# Editing an Antibody Fv Against an Acyl Carrier Protein

The starting design was an antibody Fv modelled against a largely helical face of an acyl carrier protein from Fulvivirga. All structures and outcomes here were computed, and none has been checked by experiment.

Target: MSATKANYLDEVKNILTDVGIESTSITEDSNLARDLGLDSLDLTDLMMRLEVKFGIQVNDLDAQQLATVEDVVNYLDKNLG

Starting design: VH: QVQLVQSGAEVKKPGSSVKVSCKASGGSISSYLISWVRQAPGQGLEWMGWIFRSFNVINYAQKFQGRVIITADESSNTAYMELNSLKSEDTAVYYCAKSPEIFSGGGRRSVFPALDIWGQGTMVTVSS VL: DIVLTQTPLSLPVSLGDQASISCRSSQSLVNNNGDNYLHWYLQKPGQSPKLLIYKASNRASGVPDRFSGSGSGTDFTLKISRVEAEDLGVYFCSQSLGPFPITFGAGTKLELK

Computed backbone of the complex, before any changes:
Amino acid sequence: MSATKANYLDEVKNILTDVGIESTSITEDSNLARDLGLDSLDLTDLMMRLEVKFGIQVNDLDAQQLATVEDVVNYLDKNLG
Amino acid sequence: QVQLVQSGAEVKKPGSSVKVSCKASGGSISSYLISWVRQAPGQGLEWMGWIFRSFNVINYAQKFQGRVIITADESSNTAYMELNSLKSEDTAVYYCAKSPEIFSGGGRRSVFPALDIWGQGTMVTVSS
Amino acid sequence: DIVLTQTPLSLPVSLGDQASISCRSSQSLVNNNGDNYLHWYLQKPGQSPKLLIYKASNRASGVPDRFSGSGSGTDFTLKISRVEAEDLGVYFCSQSLGPFPITFGAGTKLELK
């Protein structure tokens, strides 16, 4: 994992911890809904937090494709560089 | 209905600090994405940073990193911008401004980082 | 940082004229949604900026329909179909595409001949 992706992973973990997910439960393979227990409202909140944290906009179609922590990290890496 | 009211004008000496307040009415400061933007006399607009208190997110423009501190106090419904180590080139009107929230076609809430409501501005003059 | 270049910097008009202001961006302002994250503000003398147009072409609440925005990608235009005295002031374009910082054009002063 590149240093940039590792930084995004840390930021995503911090956001998930802020919404109440135990940090030791979070891995790159973690499914946001199934493994971490985020419902649709939680996922909406997560997307808004990413938008504010990184100064970006995540469209609905892209948001639907972000199933795992790794998907979010890769999305940030692709869209922020 | 939402209003942002800022503290009054200040005259400061070089090397000192200034703290400008921005009080919200018609809504909770913690629910808004609040930016600070400055304008030197006869010049354009310069974004300094923003805060979203509910998410504990604060971002600074690189130019101001290390000199600016942006905070918000929910109990007084007020955001603050503190600029340290003032120089004469920091003479400007300082604005707070909020961004609107938008719902997408899927019902997803998003912040839209245009600046729809502005405070009246606070003139800060830095002179020896 | 994304640089916005406005032309002209000064636009003398007579009341009732059409006016056209250009904003050119150093990079495309289209996001993944297809939206253009370019906005227009008016700052009247002695006042705070006021949002006129957001996402290139949408009028903000209370803005008269004589104001219209157009353009996509890197080239954007604000038009005023019939200039009124209350329209005089400095017009700024701004981008909020991301990532940071938000940036502004240098402004176009709309003033009487």

Binder residues carry H: for the heavy chain or L: for the light chain, and target residues have no prefix. Numbering is sequential along each chain, not by an antibody scheme.

In CDR-H2, H:W50, H:F52, H:F55 and H:V57 gathered around a hydrophobic patch at M48 and V52. CDR-H3 addressed the acids E51 and D60, with H:R108 forming salt bridges to both. The light chain lay along F54, G55, Q57 and N59 and reached D62 and L80. Each trial edited the best design so far, the incumbent.

## Trial 1

H:S54R+L:Y37H replaced a serine that grazed R49 and a tyrosine resting on Q57. Compared with the incumbent, the pair was predicted to reduce affinity. No reliable pose emerged, although repulsion between the new arginine and R49 was one possible cause.

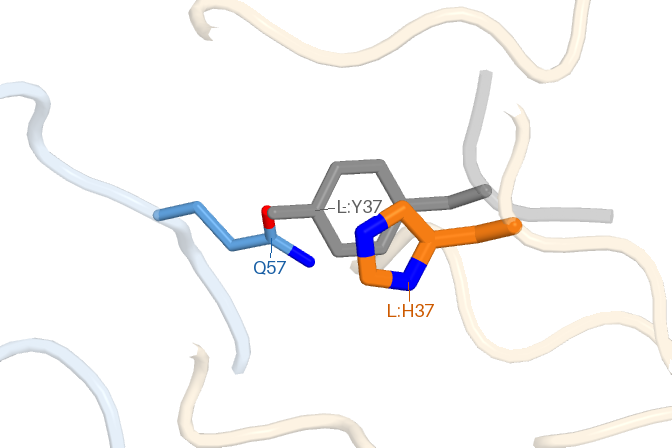
L:Y37H beside Q57, with the old side chain gray, the new one orange and the target blue. Throughout, dashed lines are the polar contacts of just the one model drawn; a bond that most other predictions lack is treated as absent in the text.

## Trial 2

H:R109Y+L:N32G altered an arginine lying against M48 and an asparagine hydrogen-bonded to D62. The expected result was essentially no change in binding, and the incumbent stayed. Tyrosine still covered M48. The D62 bond and that from H:S104 to D60 disappeared, perhaps offset by a new bond from L:N33 to the D60 backbone.

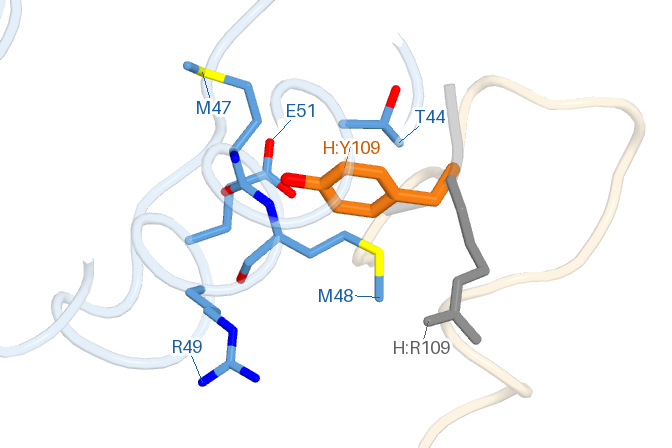
H:R109Y near T44, M47 and M48.

## Trial 3

H:S110T+H:P113T changed a hydrogen-bond partner of E51 and a proline that brushed Q57. The variant's predicted affinity decreased. It could not be placed confidently, so contacts offered no explanation; removing proline may have loosened the loop.

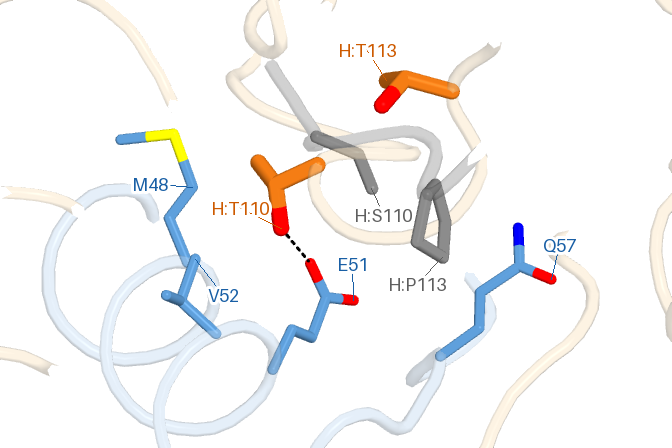
H:S110T+H:P113T with M48, E51, V52 and Q57.

## Trial 4

L:N32L+L:F100Y replaced the asparagine bonded to D62 and the ring covering F54 and G55. Computed affinity turned out lower. The pose was uncertain, but leucine's side chain cannot hydrogen-bond, and tyrosine's hydroxyl may have suited the nonpolar contact poorly.

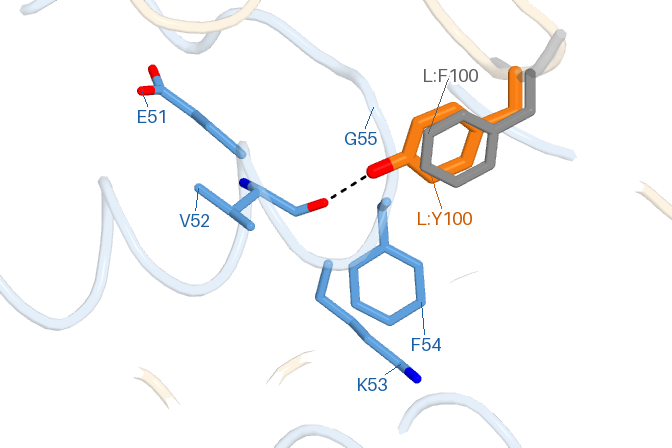
L:F100Y near K53, F54 and G55.

## Trial 5

H:I102Y+H:V111I changed an isoleucine with no steady target contact and a valine touching V52. Per the model, the pair probably boosted affinity, and it became the incumbent. H:I111 now reached M48, E51 and V52, and its backbone hydrogen-bonded to E51. Since H:Y102 made no steady contact, fuller packing by isoleucine was a plausible cause, though neither edit was tested alone.

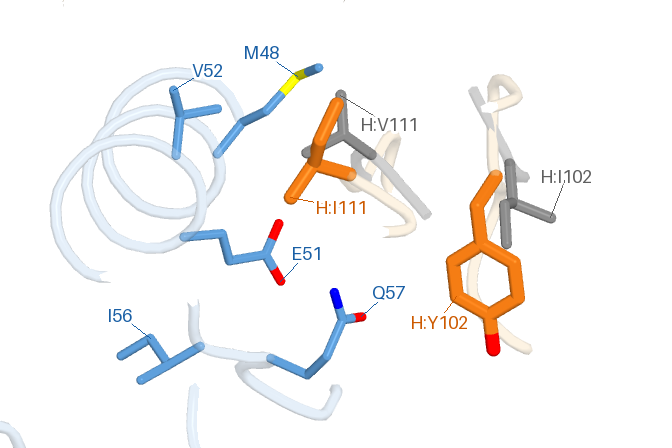
H:I102Y+H:V111I with M48, E51, V52 and Q57.

## Trial 6

H:S104A+L:S96P removed a hydroxyl bonded to D60 and replaced a CDR-L3 serine without a steady target partner. The pair was predicted to reduce affinity sharply and gave no dependable pose. The missing hydroxyl, a loop distorted by proline, or both could have been responsible.

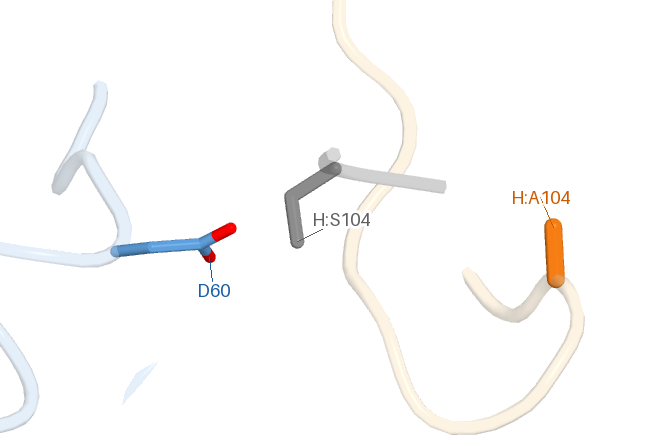
H:S104A beside D60, with the variant laid onto the earlier design's pose.

## Trial 7

H:S104T+H:G106S edited two partners of D60, the glycine bonding through its backbone. The modelled result was an improvement in binding, and both edits were carried forward. Threonine kept its hydrogen bond, while H:S106 added packing and a side-chain bond to the backbone one. A closer hold on D60 apparently outweighed the loss of contact between H:I111 and V52.

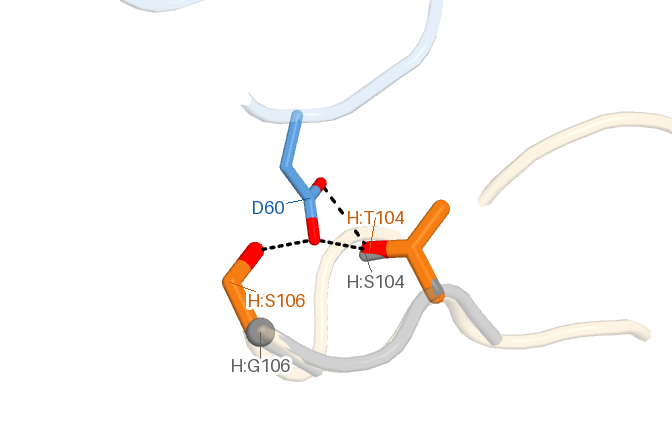
H:S104T+H:G106S around D60.

## Trial 8

H:R108V+L:F100D replaced the arginine that bridged E51 and D60, touched T44 and M47 and bonded to the V58 backbone, along with the ring over K53, F54 and G55. Predicted affinity decreased steeply, leaving no trustworthy pose. Valine cannot form salt bridges, and aspartate probably made a poor neighbor for F54.

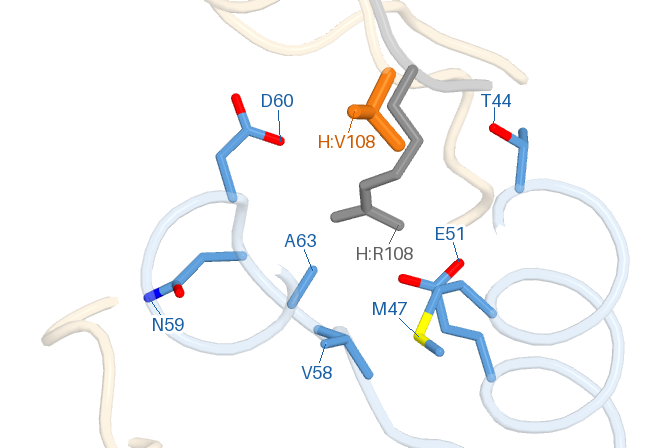
H:R108V among T44, M47, E51, V58 and D60.

## Trial 9

H:S106G+H:I111S restored glycine beside D60 and replaced the isoleucine contacting M48, E51 and Q57. Computed affinity turned out far lower. Neither position kept a steady contact. Although H:Y102 reached M48, H:T104, H:R109 and H:S110 lost their partners, suggesting that much of the loop had shifted. Glycine had bonded to D60 earlier, which made the small polar residue at H:111 the likelier culprit.

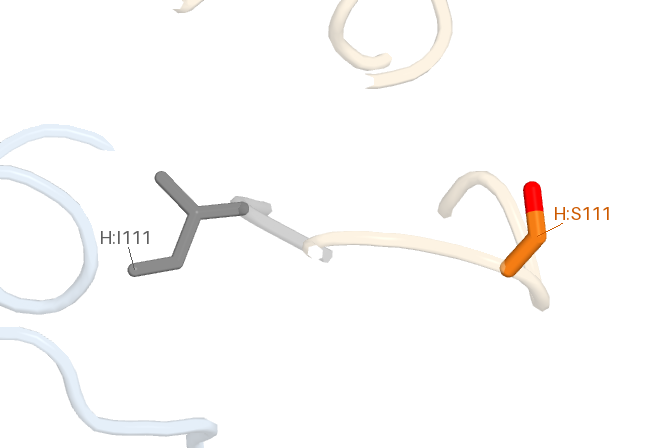
H:I111S, with the old binder laid onto the new pose and no target residue near enough to draw.

## Trial 10

H:T104S+L:F100L changed the threonine bonded to D60 and the ring over K53, F54 and G55. Per the model, affinity probably did not alter, and the incumbent stood. Serine kept the bond, and leucine still covered F54 and G55. A small hydroxyl residue and a sizable hydrophobe, respectively, seemed sufficient.

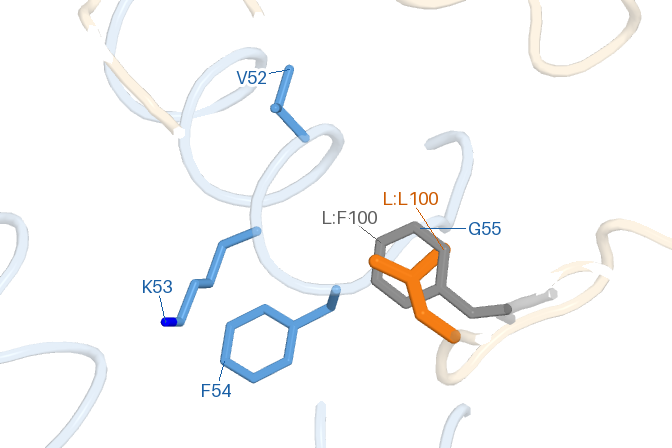
L:F100L near K53, F54 and G55.

## Trial 11

H:L33M+L:Y37K replaced a CDR-H1 leucine skimming V52 and the tyrosine on Q57. The pair was predicted to preserve affinity and was not adopted. Methionine met M48, lysine hydrogen-bonded to Q57, and H:I111 packed more widely, while H:W50 left G55. The gains and losses apparently balanced.

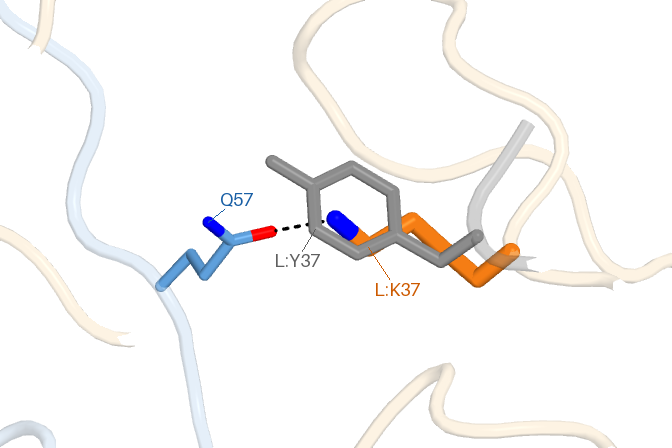
L:Y37K beside Q57.

## Trial 12

H:S106L+H:F112L changed the serine holding D60 and a phenylalanine without lasting target contact. The expected result was improved binding, making this the incumbent. H:L106 kept the backbone bond and packing at D60, while H:L112 stayed unengaged. H:F55 gained V52, H:R108 gained A63 and H:P113 settled on Q57, whereas H:F55 left D45 and H:I111 left E51. The benefit may thus have come from reseating the loops.

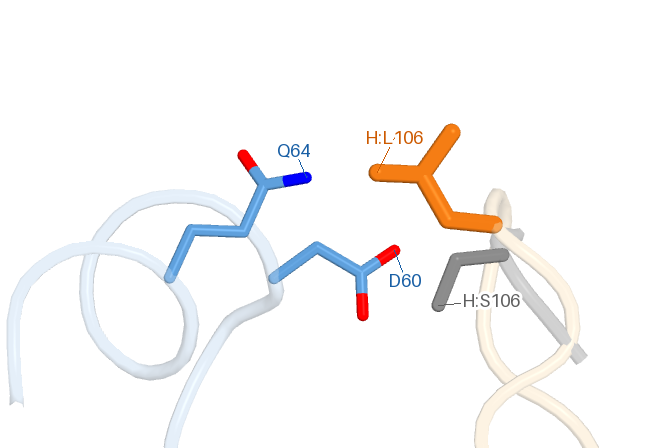
H:S106L with D60 and Q64.

## Trial 13

H:V57F+L:F100A enlarged a valine touching V52 and K53 and trimmed the ring on F54 and G55. The variant's modelled affinity decreased. H:F57 additionally reached I15 and R49, but L:A100 made only a backbone bond to G55, and H:W50 stopped packing against V52. The new contacts seemingly could not repay the lost packing.

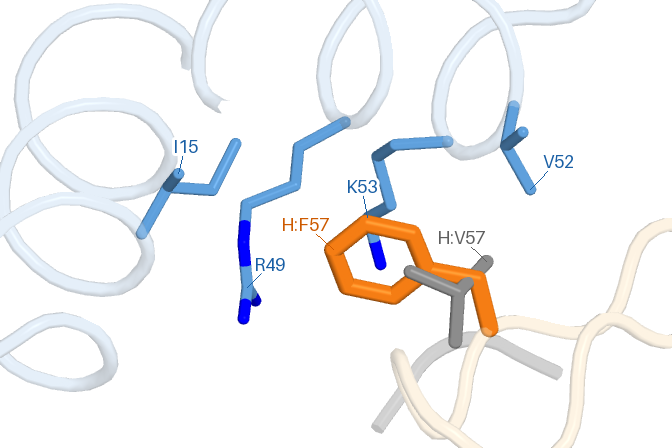
H:V57F among I15, R49, V52 and K53.

## Trial 14

H:F52H+H:L106S replaced a ring on V52 and the leucine against D60. Predicted affinity turned out roughly unchanged, so the incumbent remained. Histidine only grazed V52, but H:L33 moved onto it and serine restored a side-chain bond to D60, possibly compensating.

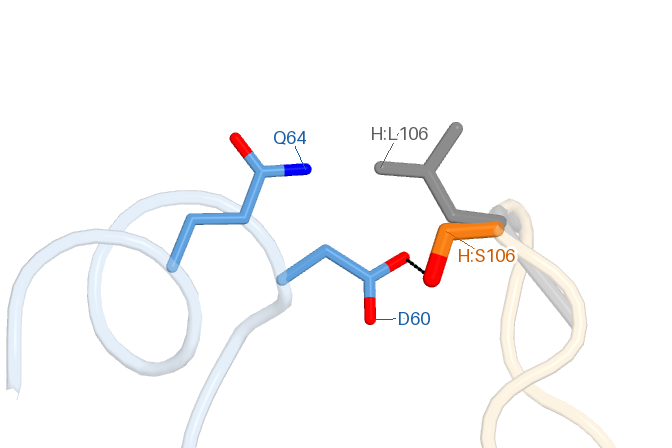
H:L106S with D60 and Q64.

## Trial 15

L:F100G+H:L106G removed the side chain covering F54 and G55 and the one against D60. Per the model, this probably lowered affinity. H:G106 kept its backbone bond, but L:G100 had no steady contact. Lost packing was the likely cost, even though L:P101 reached G55.

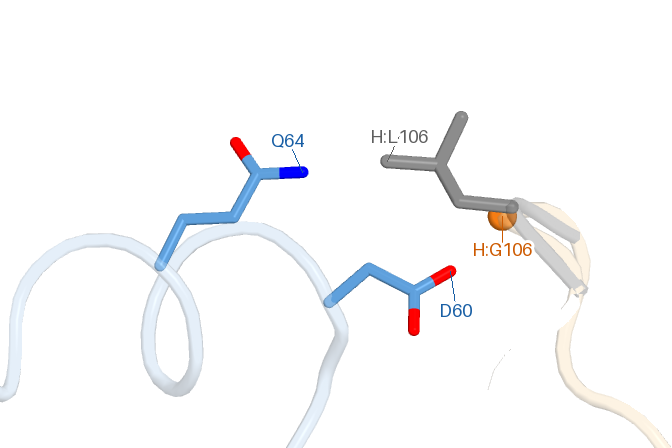
H:L106G with D60 and Q64.

## Trial 16

H:T104H+H:S110L replaced the hydroxyl residues bonded to D60 and E51, respectively. The pair was predicted to reduce affinity greatly. Neither newcomer held the target, H:G105 lost its backbone bond to D60, and H:R108 left A63. The larger side chains probably could not reproduce the close polar fit.

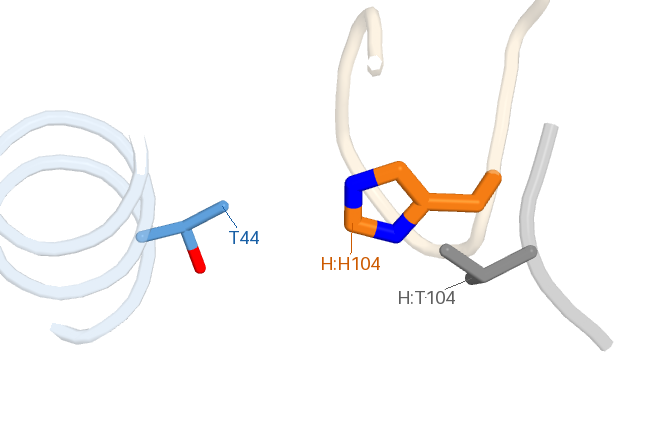
H:T104H near T44, with the old binder laid onto the new pose.

## Trial 17

H:G105L+L:F100Y changed a glycine whose backbone bonded to D60 and the ring on F54 and G55. The computed result was weaker binding. Leucine scarcely met D60, tyrosine retained only F54, and H:W50 lost V52. Leucine may have crowded the turn, though the tyrosine had also accompanied a decline in trial 4.

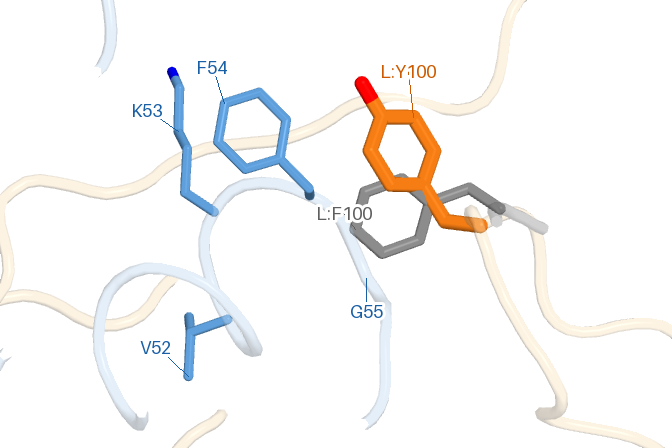
L:F100Y near V52, F54 and G55.

## Trial 18

H:T104R+H:P113Y replaced the threonine on D60 and the proline on Q57. The variant's predicted affinity decreased markedly. H:R104 formed salt bridges with E51 and D60 and bonded to the V58 backbone, yet H:Y113 merely brushed E51 and V52, and H:W50 lost V52 and G55. The new polar contacts, including some from CDR-L1, apparently came at the expense of hydrophobic packing.

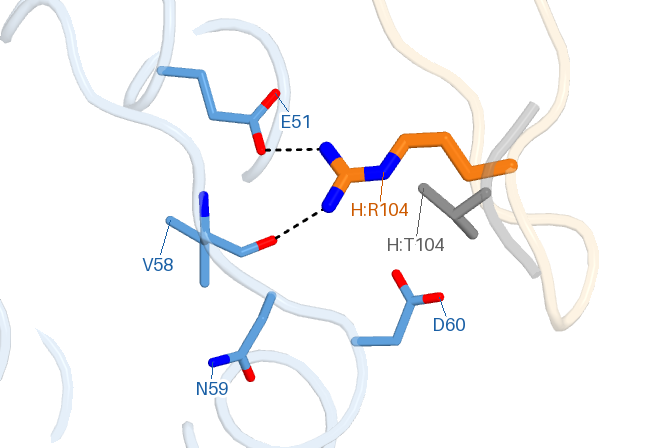
H:T104R with E51, V58, N59 and D60.

## The final design

The best design came from trial 12: VH: QVQLVQSGAEVKKPGSSVKVSCKASGGSISSYLISWVRQAPGQGLEWMGWIFRSFNVINYAQKFQGRVIITADESSNTAYMELNSLKSEDTAVYYCAKSPEYFTGLGRRSILPALDIWGQGTMVTVSS VL: DIVLTQTPLSLPVSLGDQASISCRSSQSLVNNNGDNYLHWYLQKPGQSPKLLIYKASNRASGVPDRFSGSGSGTDFTLKISRVEAEDLGVYFCSQSLGPFPITFGAGTKLELK

It differed from the start by H:I102Y+H:S104T+H:G106L+H:V111I+H:F112L, all in CDR-H3. Its predicted binding was far better, and its interface was modelled with confidence.

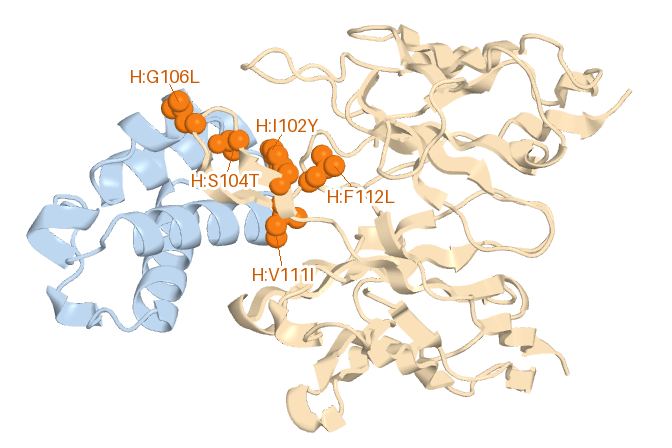
The final complex, with the target pale blue, the binder pale orange and side chains that differ from the start as orange spheres.

## What this target wants from a binder

At E51 and D60, the predictions favored a closely fitted CDR-H3: arginine at H:108, threonine or serine at H:104, serine at H:110 and glycine at H:105. Leucine or serine at H:106 added packing to a backbone hydrogen bond.

Around M48 and V52, they favored hydrophobic cover from H:W50, H:F55, H:V57 and isoleucine at H:111. At F54 and G55 they favored phenylalanine or leucine at L:100, where every variant with tyrosine, aspartate, alanine or glycine fared worse. H:33, H:52, H:109, L:32 and L:37 each tolerated a substitution.

Because edits came in pairs, these preferences remain inferences. The predictions argued against losing H:R108, adding bulk at H:104, H:105 or H:110, making H:111 small and polar, or replacing H:P113. New contacts did not pay off when H:W50 also lost its hold on V52.